The target is the phosphopantetheine attachment site from Planctomycetales.

Target sequence: MVDGTFVSESTVNAMNDETTSSPDTSQPPTRSSAEIQNWLLDKLAEELEIDRSQIQVNEPILAQGIDSMHVVAIVAQLEDWLGIRFSSNPLEDYPSIEALSQSLGANDEPG

Starting minibinder: PPPLPPAARERRMREVAAELKAEAARLVRRGEGSLENLLRLFRRAREATPPHVLNEFPKLPPFMDVYKFARDLKAAQ

Predicted structure:
């Protein structure tokens, strides 16, 4: 419990959710599939100006009404956010939000 | 409009990509290679190019290829 050199407690830190090290976990590729899926849903909902609940995570992103420039925008932002570089168009290999997020997730979360 | 033959379509996409790469390189060298500026450049190119050439979504070589070129050029600076 002395984890913290204490901190000051854990208490002062009533929430103790200060993950001071989170921003520096070095490479962003450590994000979970669920986190990536939520991020993609937010981006798609923003681009389509619709509610996230209307987006089908298991259907091709390209079939849901976005144009080719929006795809580049989403892919580019995804690369920047995750700190990775796609060598080809990822939507050709992983066309749905679900497939793409699962392929990119660094976690071992079962789902 | 009628679709281009496959070879002519690939050639046109390559030509558009080369033009866009030159413009994107100019933006990047000036420190203006942000995603927003690249997308603005792509919008201009779309207005100057028949939509069906640029709307072959599974084959987005002009825009995706230019984006990757600019991304790599920025990383080299």
């Amino acid at each position: 419990m002395v984890d913290g050199t204490f901190v000051s407690e854990s208490t002062v830190n009533a929430m103790n959710d200060e993950t001071t090290s989170s921003p520096d976990t070095s490479q962003p590729p450590t994000r979970s599939s669920a986190e990536i899926q939520n991020w993609l849903l937010d981006k798609l909902a923003e681009e389509l100006e619709i509610d996230r609940s209307q987006i089908q995570v298991n259907e091709p992103i390209l079939a849901q009404g976005i144009d080719s420039m929006h795809v580049v925008a989403i892919v580019a932002q995804l690369e920047d956010w995750l700190g990775i570089r796609f060598s080809s168009n990822p939507l050709e290999d992983y066309p749905s939000i679900e497939a793409l997020s699962q392929s990119l997730g660094a976690n071992d979360e079962p789902g | 409009p009628p679709p281009l033959p496959p070879a002519a379509r690939e050639r046109r996409m390559r030509e558009v990509a080369a033009e866009l790469k030159a413009e994107a390189a100019r933006l990047v060298r000036r420190g203006e290679g942000s995603l927003e500026n690249l997308l603005r450049l792509f919008r201009r190119a779309r207005e100057a190019t028949p939509p069906h050439v640029l709307n072959e979504f599974p084959k987005l070589p002009p825009f995706m290829d230019v984006y990757k070129f600019a991304r790599d050029l920025k990383a080299a600076q």

Every structure and every change in binding described here is a computed prediction, not a measurement.

Q: What happens when the binder takes R to G at position 43, L to A at 54, K to H at 59 and Y to L at 67?

A: It ranks far worse than the starting design, which remains the parent, and cannot be placed reliably on the target. In the parent, binder R43 lies against target M69, while binder Y67 covers target V72 and A76 and hydrogen-bonds to E79. Binder L54 and K59 make little or no contact. Removing the arginine and the ring plausibly costs most, but the mutations are not separated.

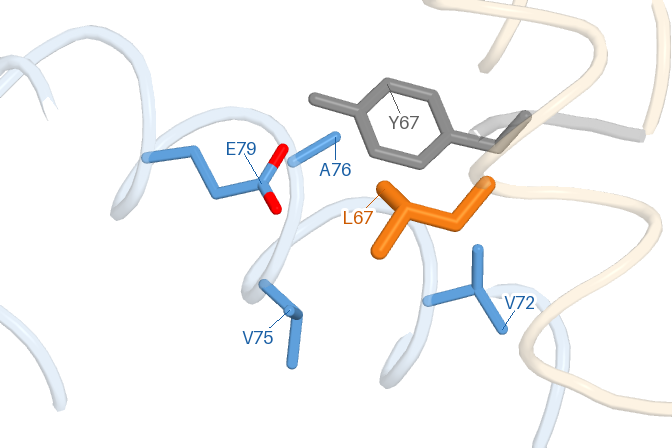
Y to L at position 67 beside target V72, V75, A76 and E79, with the old side chain gray, the new one orange and target residues blue. These views use one predicted model apiece and draw its polar contacts as dashes; the description keeps to bonds found in a majority of the models.

Q: What does P to S at position 61 do?

A: Computed binding goes up, and this becomes the parent. The proline, in the binder's third helix, has no lasting contact, and the serine only grazes target S68. Elsewhere, binder L35, L39 and R43 gain contacts with target D80, Q77 and E47 respectively, while binder F42 and R43 leave target M69 and binder L60 leaves target V71. Removing a rigid proline may let the helix settle differently.

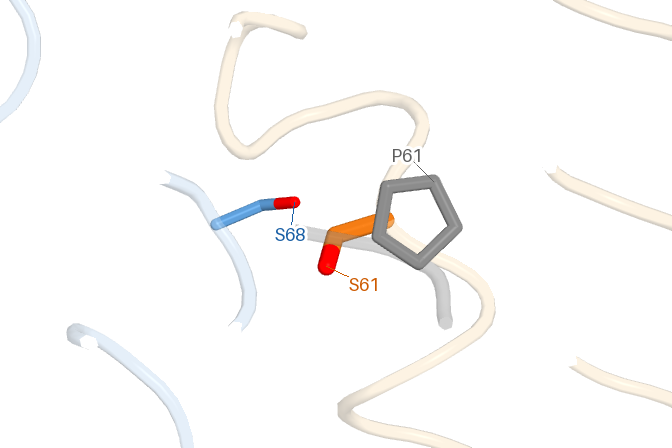
P to S at position 61 near target S68, with the old binder laid onto the new pose.

Q: How about T to I at position 49, P to V at 62, D to E at 65 and K to I at 68?

A: The variant ranks better, and all four mutations carry forward. Only position 68 touches the target: the lysine's hydrogen bond to the backbone of target S87 gives way to isoleucine resting against target S88. The pose shifts, bringing binder L39 onto target M69 and V72 and moving binder F42 from V72 to M69, while the contacts with target D80 and Q77 disappear. Better nonpolar packing may help, though no single mutation can be credited.

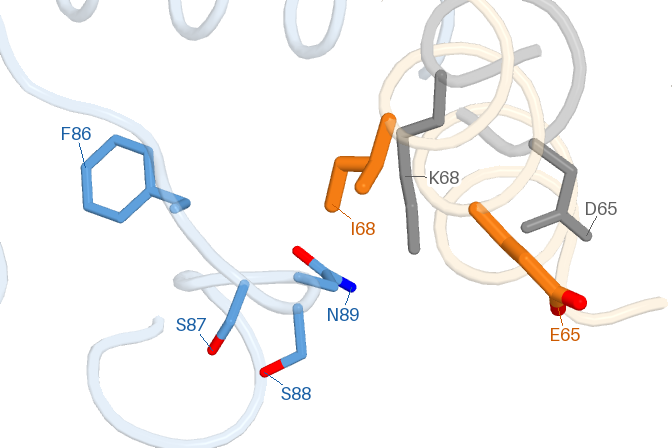
K to I at position 68 and D to E at 65, with target F86, S87, S88 and N89.

Q: What follows from R to K at position 71?

A: Predicted binding is weaker, so the parent stays. Lysine keeps the salt bridge to target E79 and the hydrogen bond to the backbone of target F86, but loses arginine's close fit against target E79 and R85. Binder L60 also leaves target N89. Arginine's broad, flat tip seems to supply packing that charge alone cannot replace.

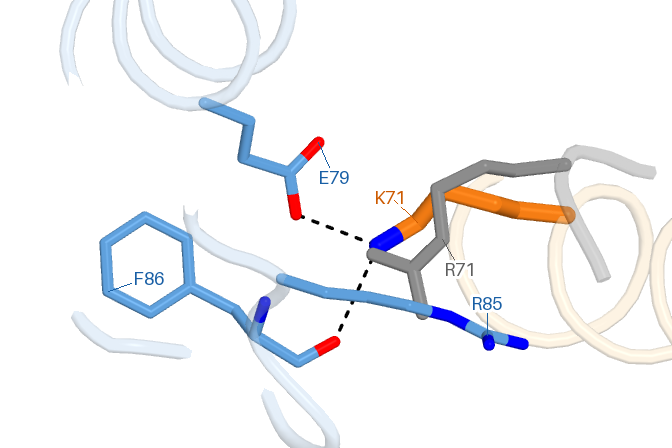
R to K at position 71, with target E79, R85 and F86.

Q: What is the effect of M to W at position 64?

A: This round ranks worse and is dropped. The methionine sits among target V72, V75, N89 and P90. Tryptophan keeps those contacts, reaches target A76, E79, F86 and S88, and hydrogen-bonds to the S88 backbone. However, binder Y67 no longer lies against target E79, and binder D72 loses its salt bridge to target R85. The bulky ring may gain contacts at its neighbours' expense.

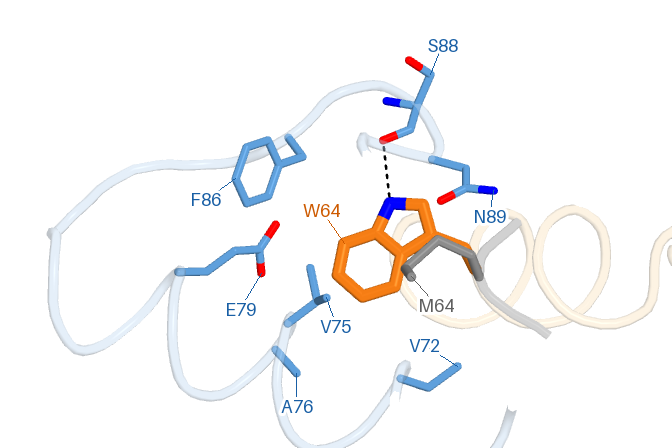
M to W at position 64, with target V72, V75, A76, E79, F86, S88 and N89.

Q: Where does A to E at position 75 lead?

A: Computed binding is essentially unchanged, and the parent is kept. Alanine only brushes target R85, whereas glutamate forms a salt bridge with it. Binder D72 loses its own bridge to that arginine, so one pairing apparently just replaces another. Binder S61 also loses the hydrogen bond it makes to target E92 in the parent.

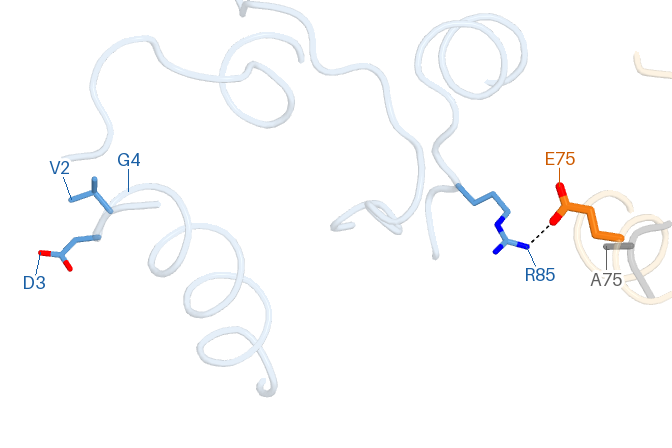
A to E at position 75, with target V2, D3, G4 and R85.

Q: What does M to G at position 64 do?

A: Predicted binding is far weaker, and methionine stays. Glycine leaves only a faint contact with target V72, giving up V75, N89 and P90, and binder Y67 loses its packing against target E79. Glycine probably leaves a hollow and may loosen the helix. Taken with tryptophan, this suggests a site suited to a medium-sized, flexible nonpolar side chain.

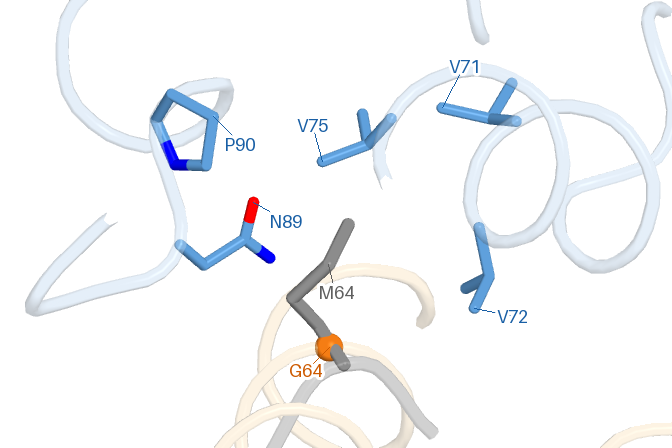
M to G at position 64, with target V71, V72, V75, N89 and P90.

Q: How does the binder fare with Y to F at position 67?

A: It ranks about level with the parent, which is retained. Phenylalanine covers target V72, A76 and E79 as tyrosine does, but cannot hydrogen-bond to E79. The bond from binder S61 to target E92 also goes. The ring appears to matter more than its hydroxyl.

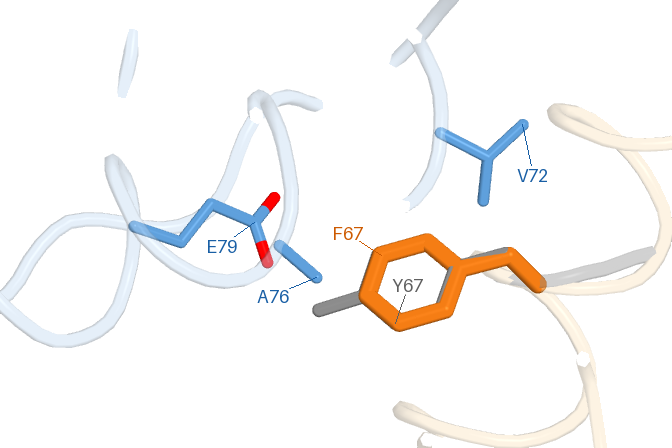
Y to F at position 67, with target V72, A76 and E79.

Q: What comes of R to S at position 40?

A: Computed binding holds steady, and the mutation is not kept. Neither side chain at this spot in the binder's second helix makes lasting contact with the target, which probably explains the tolerance.

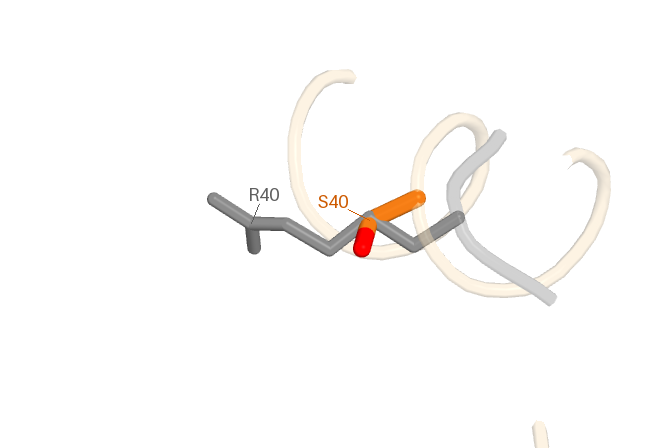
R to S at position 40, with no target residue close enough to draw.

Q: What about M to E at position 64, I to V at 68, R to K at 71 and A to V at 75?

A: The combination ranks far worse, yields no dependable pose and is discarded. Glutamate puts a charge where methionine meets target V72, V75 and P90, a likely penalty. Lysine at binder position 71 already ranks worse alone. The effects of the two valines, at positions facing target S88 and R85, cannot be separated out.

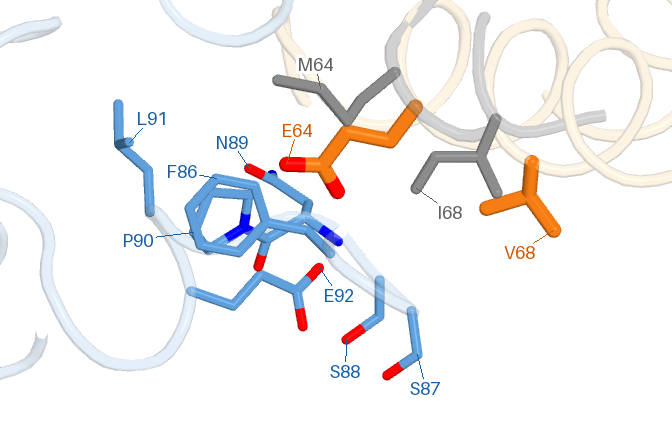
M to E at position 64 and I to V at 68, laid onto the parent's pose, with target residues F86 through E92.

Q: What happens with R to Q at position 43, L to I at 60, F to L at 63 and Y to V at 67?

A: Computed binding goes down sharply, and the parent stands. Binder Q43 and L63 still touch target M69, with L63 adding S68 and V72. Binder I60 gains target V72 but loses N89 and L91. Binder V67 scarcely reaches target V72 and A76 and misses E79, while binder R71 loses its bond to the target F86 backbone. Losing the ring at position 67 is a plausible cause, though not an isolated one.

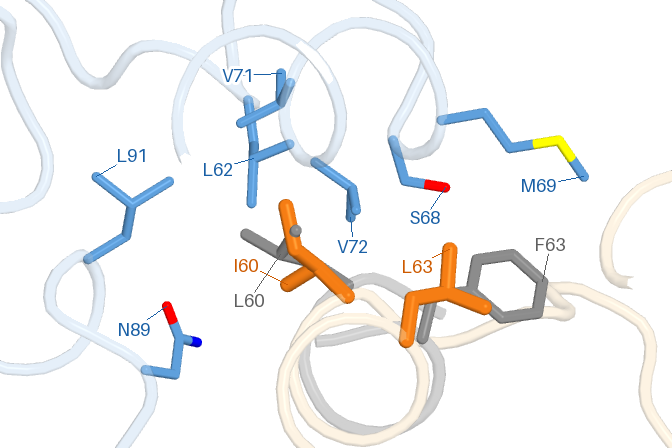
L to I at position 60 and F to L at 63, with target L62, S68, M69, V71, V72, N89 and L91.

Q: How do L to G at position 39, F to N at 63, M to V at 64 and R to D at 71 work out?

A: The design ranks far worse and is set aside, its placement on the target uncertain. In the parent, binder L39, F63 and M64 cover the nonpolar patch around target M69 and V72, and all three become smaller or polar. Aspartate at binder position 71 would also put a negative charge near target E79. Any of these could contribute.

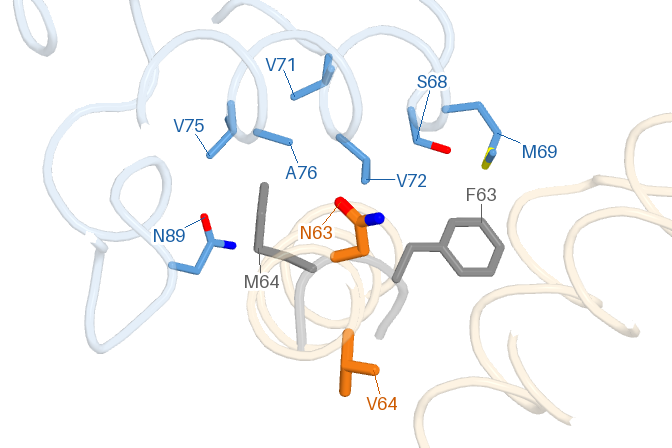
M to V at position 64 and F to N at 63, with target S68, M69, V71, V72, V75, A76 and N89.

Q: What is the result of F to R at position 42?

A: Predicted binding is much weaker, so phenylalanine stays. Both side chains touch target M69, and the contacts do little to explain the drop: binder F57 and F63 even gain some, although binder S61 loses its bond to target E92. A charged group may suit this nonpolar spot poorly, or the ring may support the binder's own fold.

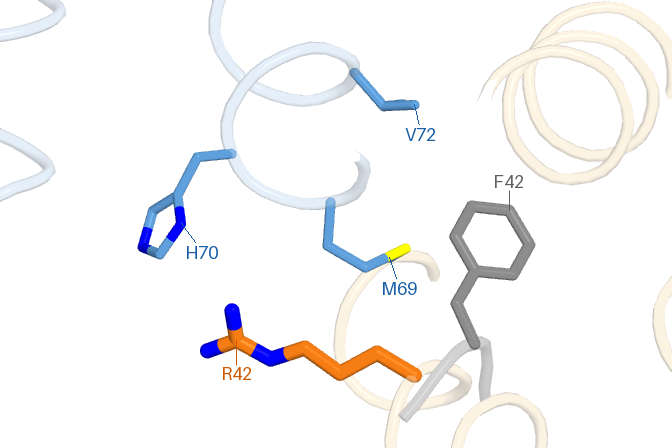
F to R at position 42, with target M69, H70 and V72.

Q: What follows from L to I at position 35, R to E at 46, Y to N at 67 and D to F at 72?

A: Computed binding falls steeply, and none is kept. Binder I35 holds target A76 but loses A73, and binder N67 retains only target V72. Binder E46 sets a like charge beside target D67 in place of a salt bridge. Binder F72 touches target R85 and S87 but cannot pair with the arginine's charge. Binder R71 gains a bridge to target D80, which apparently does not offset the combined losses.

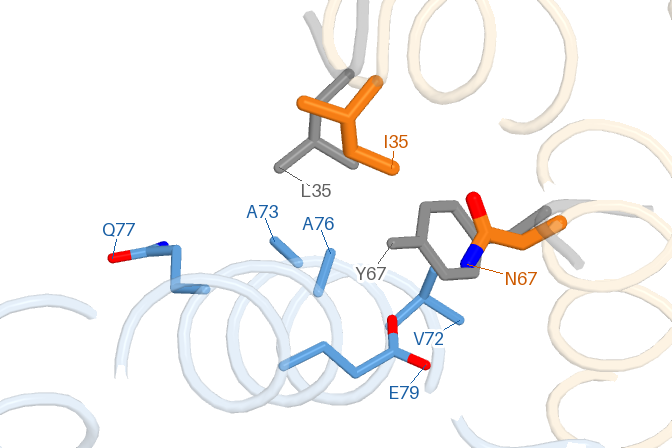
Y to N at position 67 and L to I at 35, with target V72, A73, A76, Q77 and E79.

Q: How about L to P at position 39, R to K at 43, R to K at 46 and A to K at 75?

A: This set ranks far worse and is left behind. Binder K46 preserves the salt bridge to target D67, but positions 39, 43 and 46 all lose most or all of their contact with target M69. Proline may also distort the second helix, and binder K75 brings a positive charge beside target R85. Their separate effects are unknown.

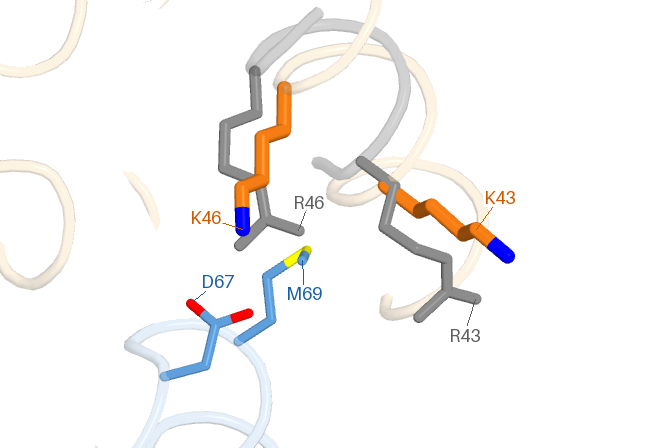
R to K at positions 46 and 43, with target D67 and M69.

Q: What do R to L at position 43, S to N at 61, Y to N at 67 and K to V at 74 do?

A: Predicted binding is far weaker, with no trustworthy pose, and the parent remains. In the parent, binder R43 meets target M69, binder S61 bonds to target E92, and binder K74 has no stable contact. Asparagine at position 67 again removes the ring covering target V72, A76 and E79. Every variant without that ring ranks far worse, though each carries other mutations.

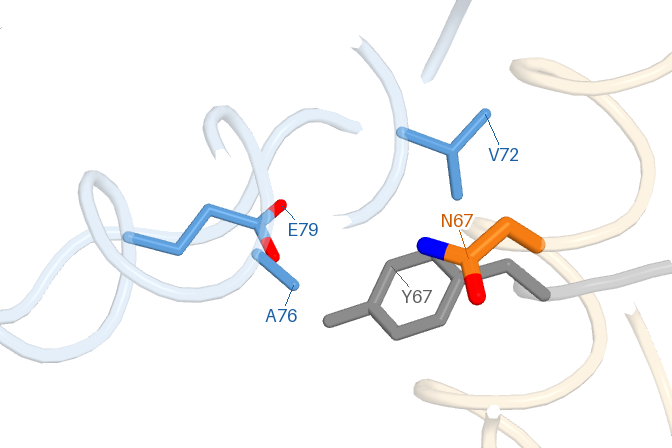
Y to N at position 67, with target V72, A76 and E79.

Q: What is the effect of F to E at position 57?

A: Computed binding goes up, and the mutation is kept. Phenylalanine has no lasting target contact, whereas glutamate lies against target L62. Binder F42 regains target V72, and binder R46 fits against target D67. Less favourably, binder E56 approaches the like charge of target D67, and binder S61 loses its bond to target E92. No salt bridge forms at position 57, so the gain may come from a small resettling of the interface.

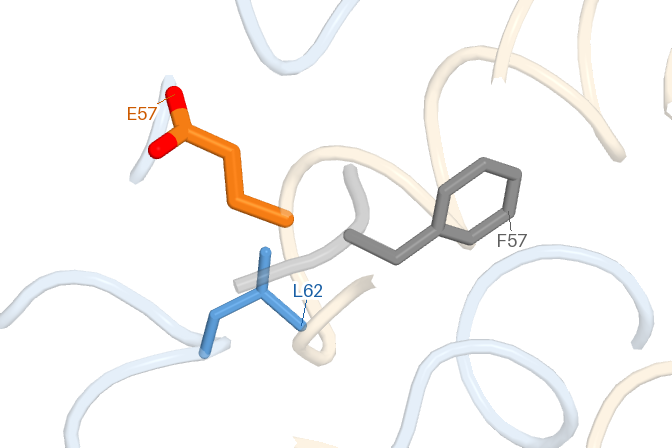
F to E at position 57 beside target L62, with the old binder laid onto the new pose.

That last variant is the best overall, ranking far better than the start with a confidently predicted interface. It carries I49, E57, S61, V62, E65 and I68.

Final sequence: PPPLPPAARERRMREVAAELKAEAARLVRRGEGSLENLLRLFRRAREAIPPHVLNEEPKLSVFMEVYIFARDLKAAQ

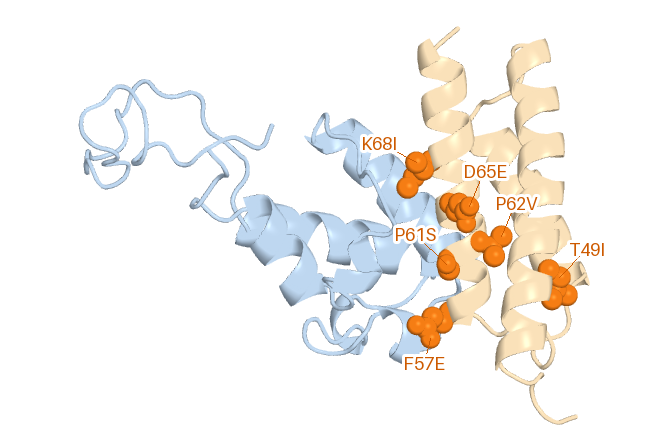
The final complex, with the target pale blue, the binder pale orange and side chains that differ from the start as orange spheres.

The predictions favor nonpolar cover for the target's helical face from M69 to A76, supplied by binder L35, L39, F42, L60, M64 and Y67, with F63 against target S68 and R43 against M69. Position 64 does best with methionine, position 42 prefers phenylalanine to arginine, and position 67 appears to need an aromatic ring, with or without a hydroxyl.

Around that patch, the best design pairs binder R46 with target D67, binder R71 with target E79, and binder D72 with target R85, with arginine favored over lysine at 71. Serine at 61 and glutamate at 57 each improve predicted binding, while isoleucine at 68 arrives as part of a favorable group. The predictions argue against glycine or tryptophan at 64 and, less directly, against shrinking the nonpolar side chains, putting charges among them or reversing the charges at 46 and 71.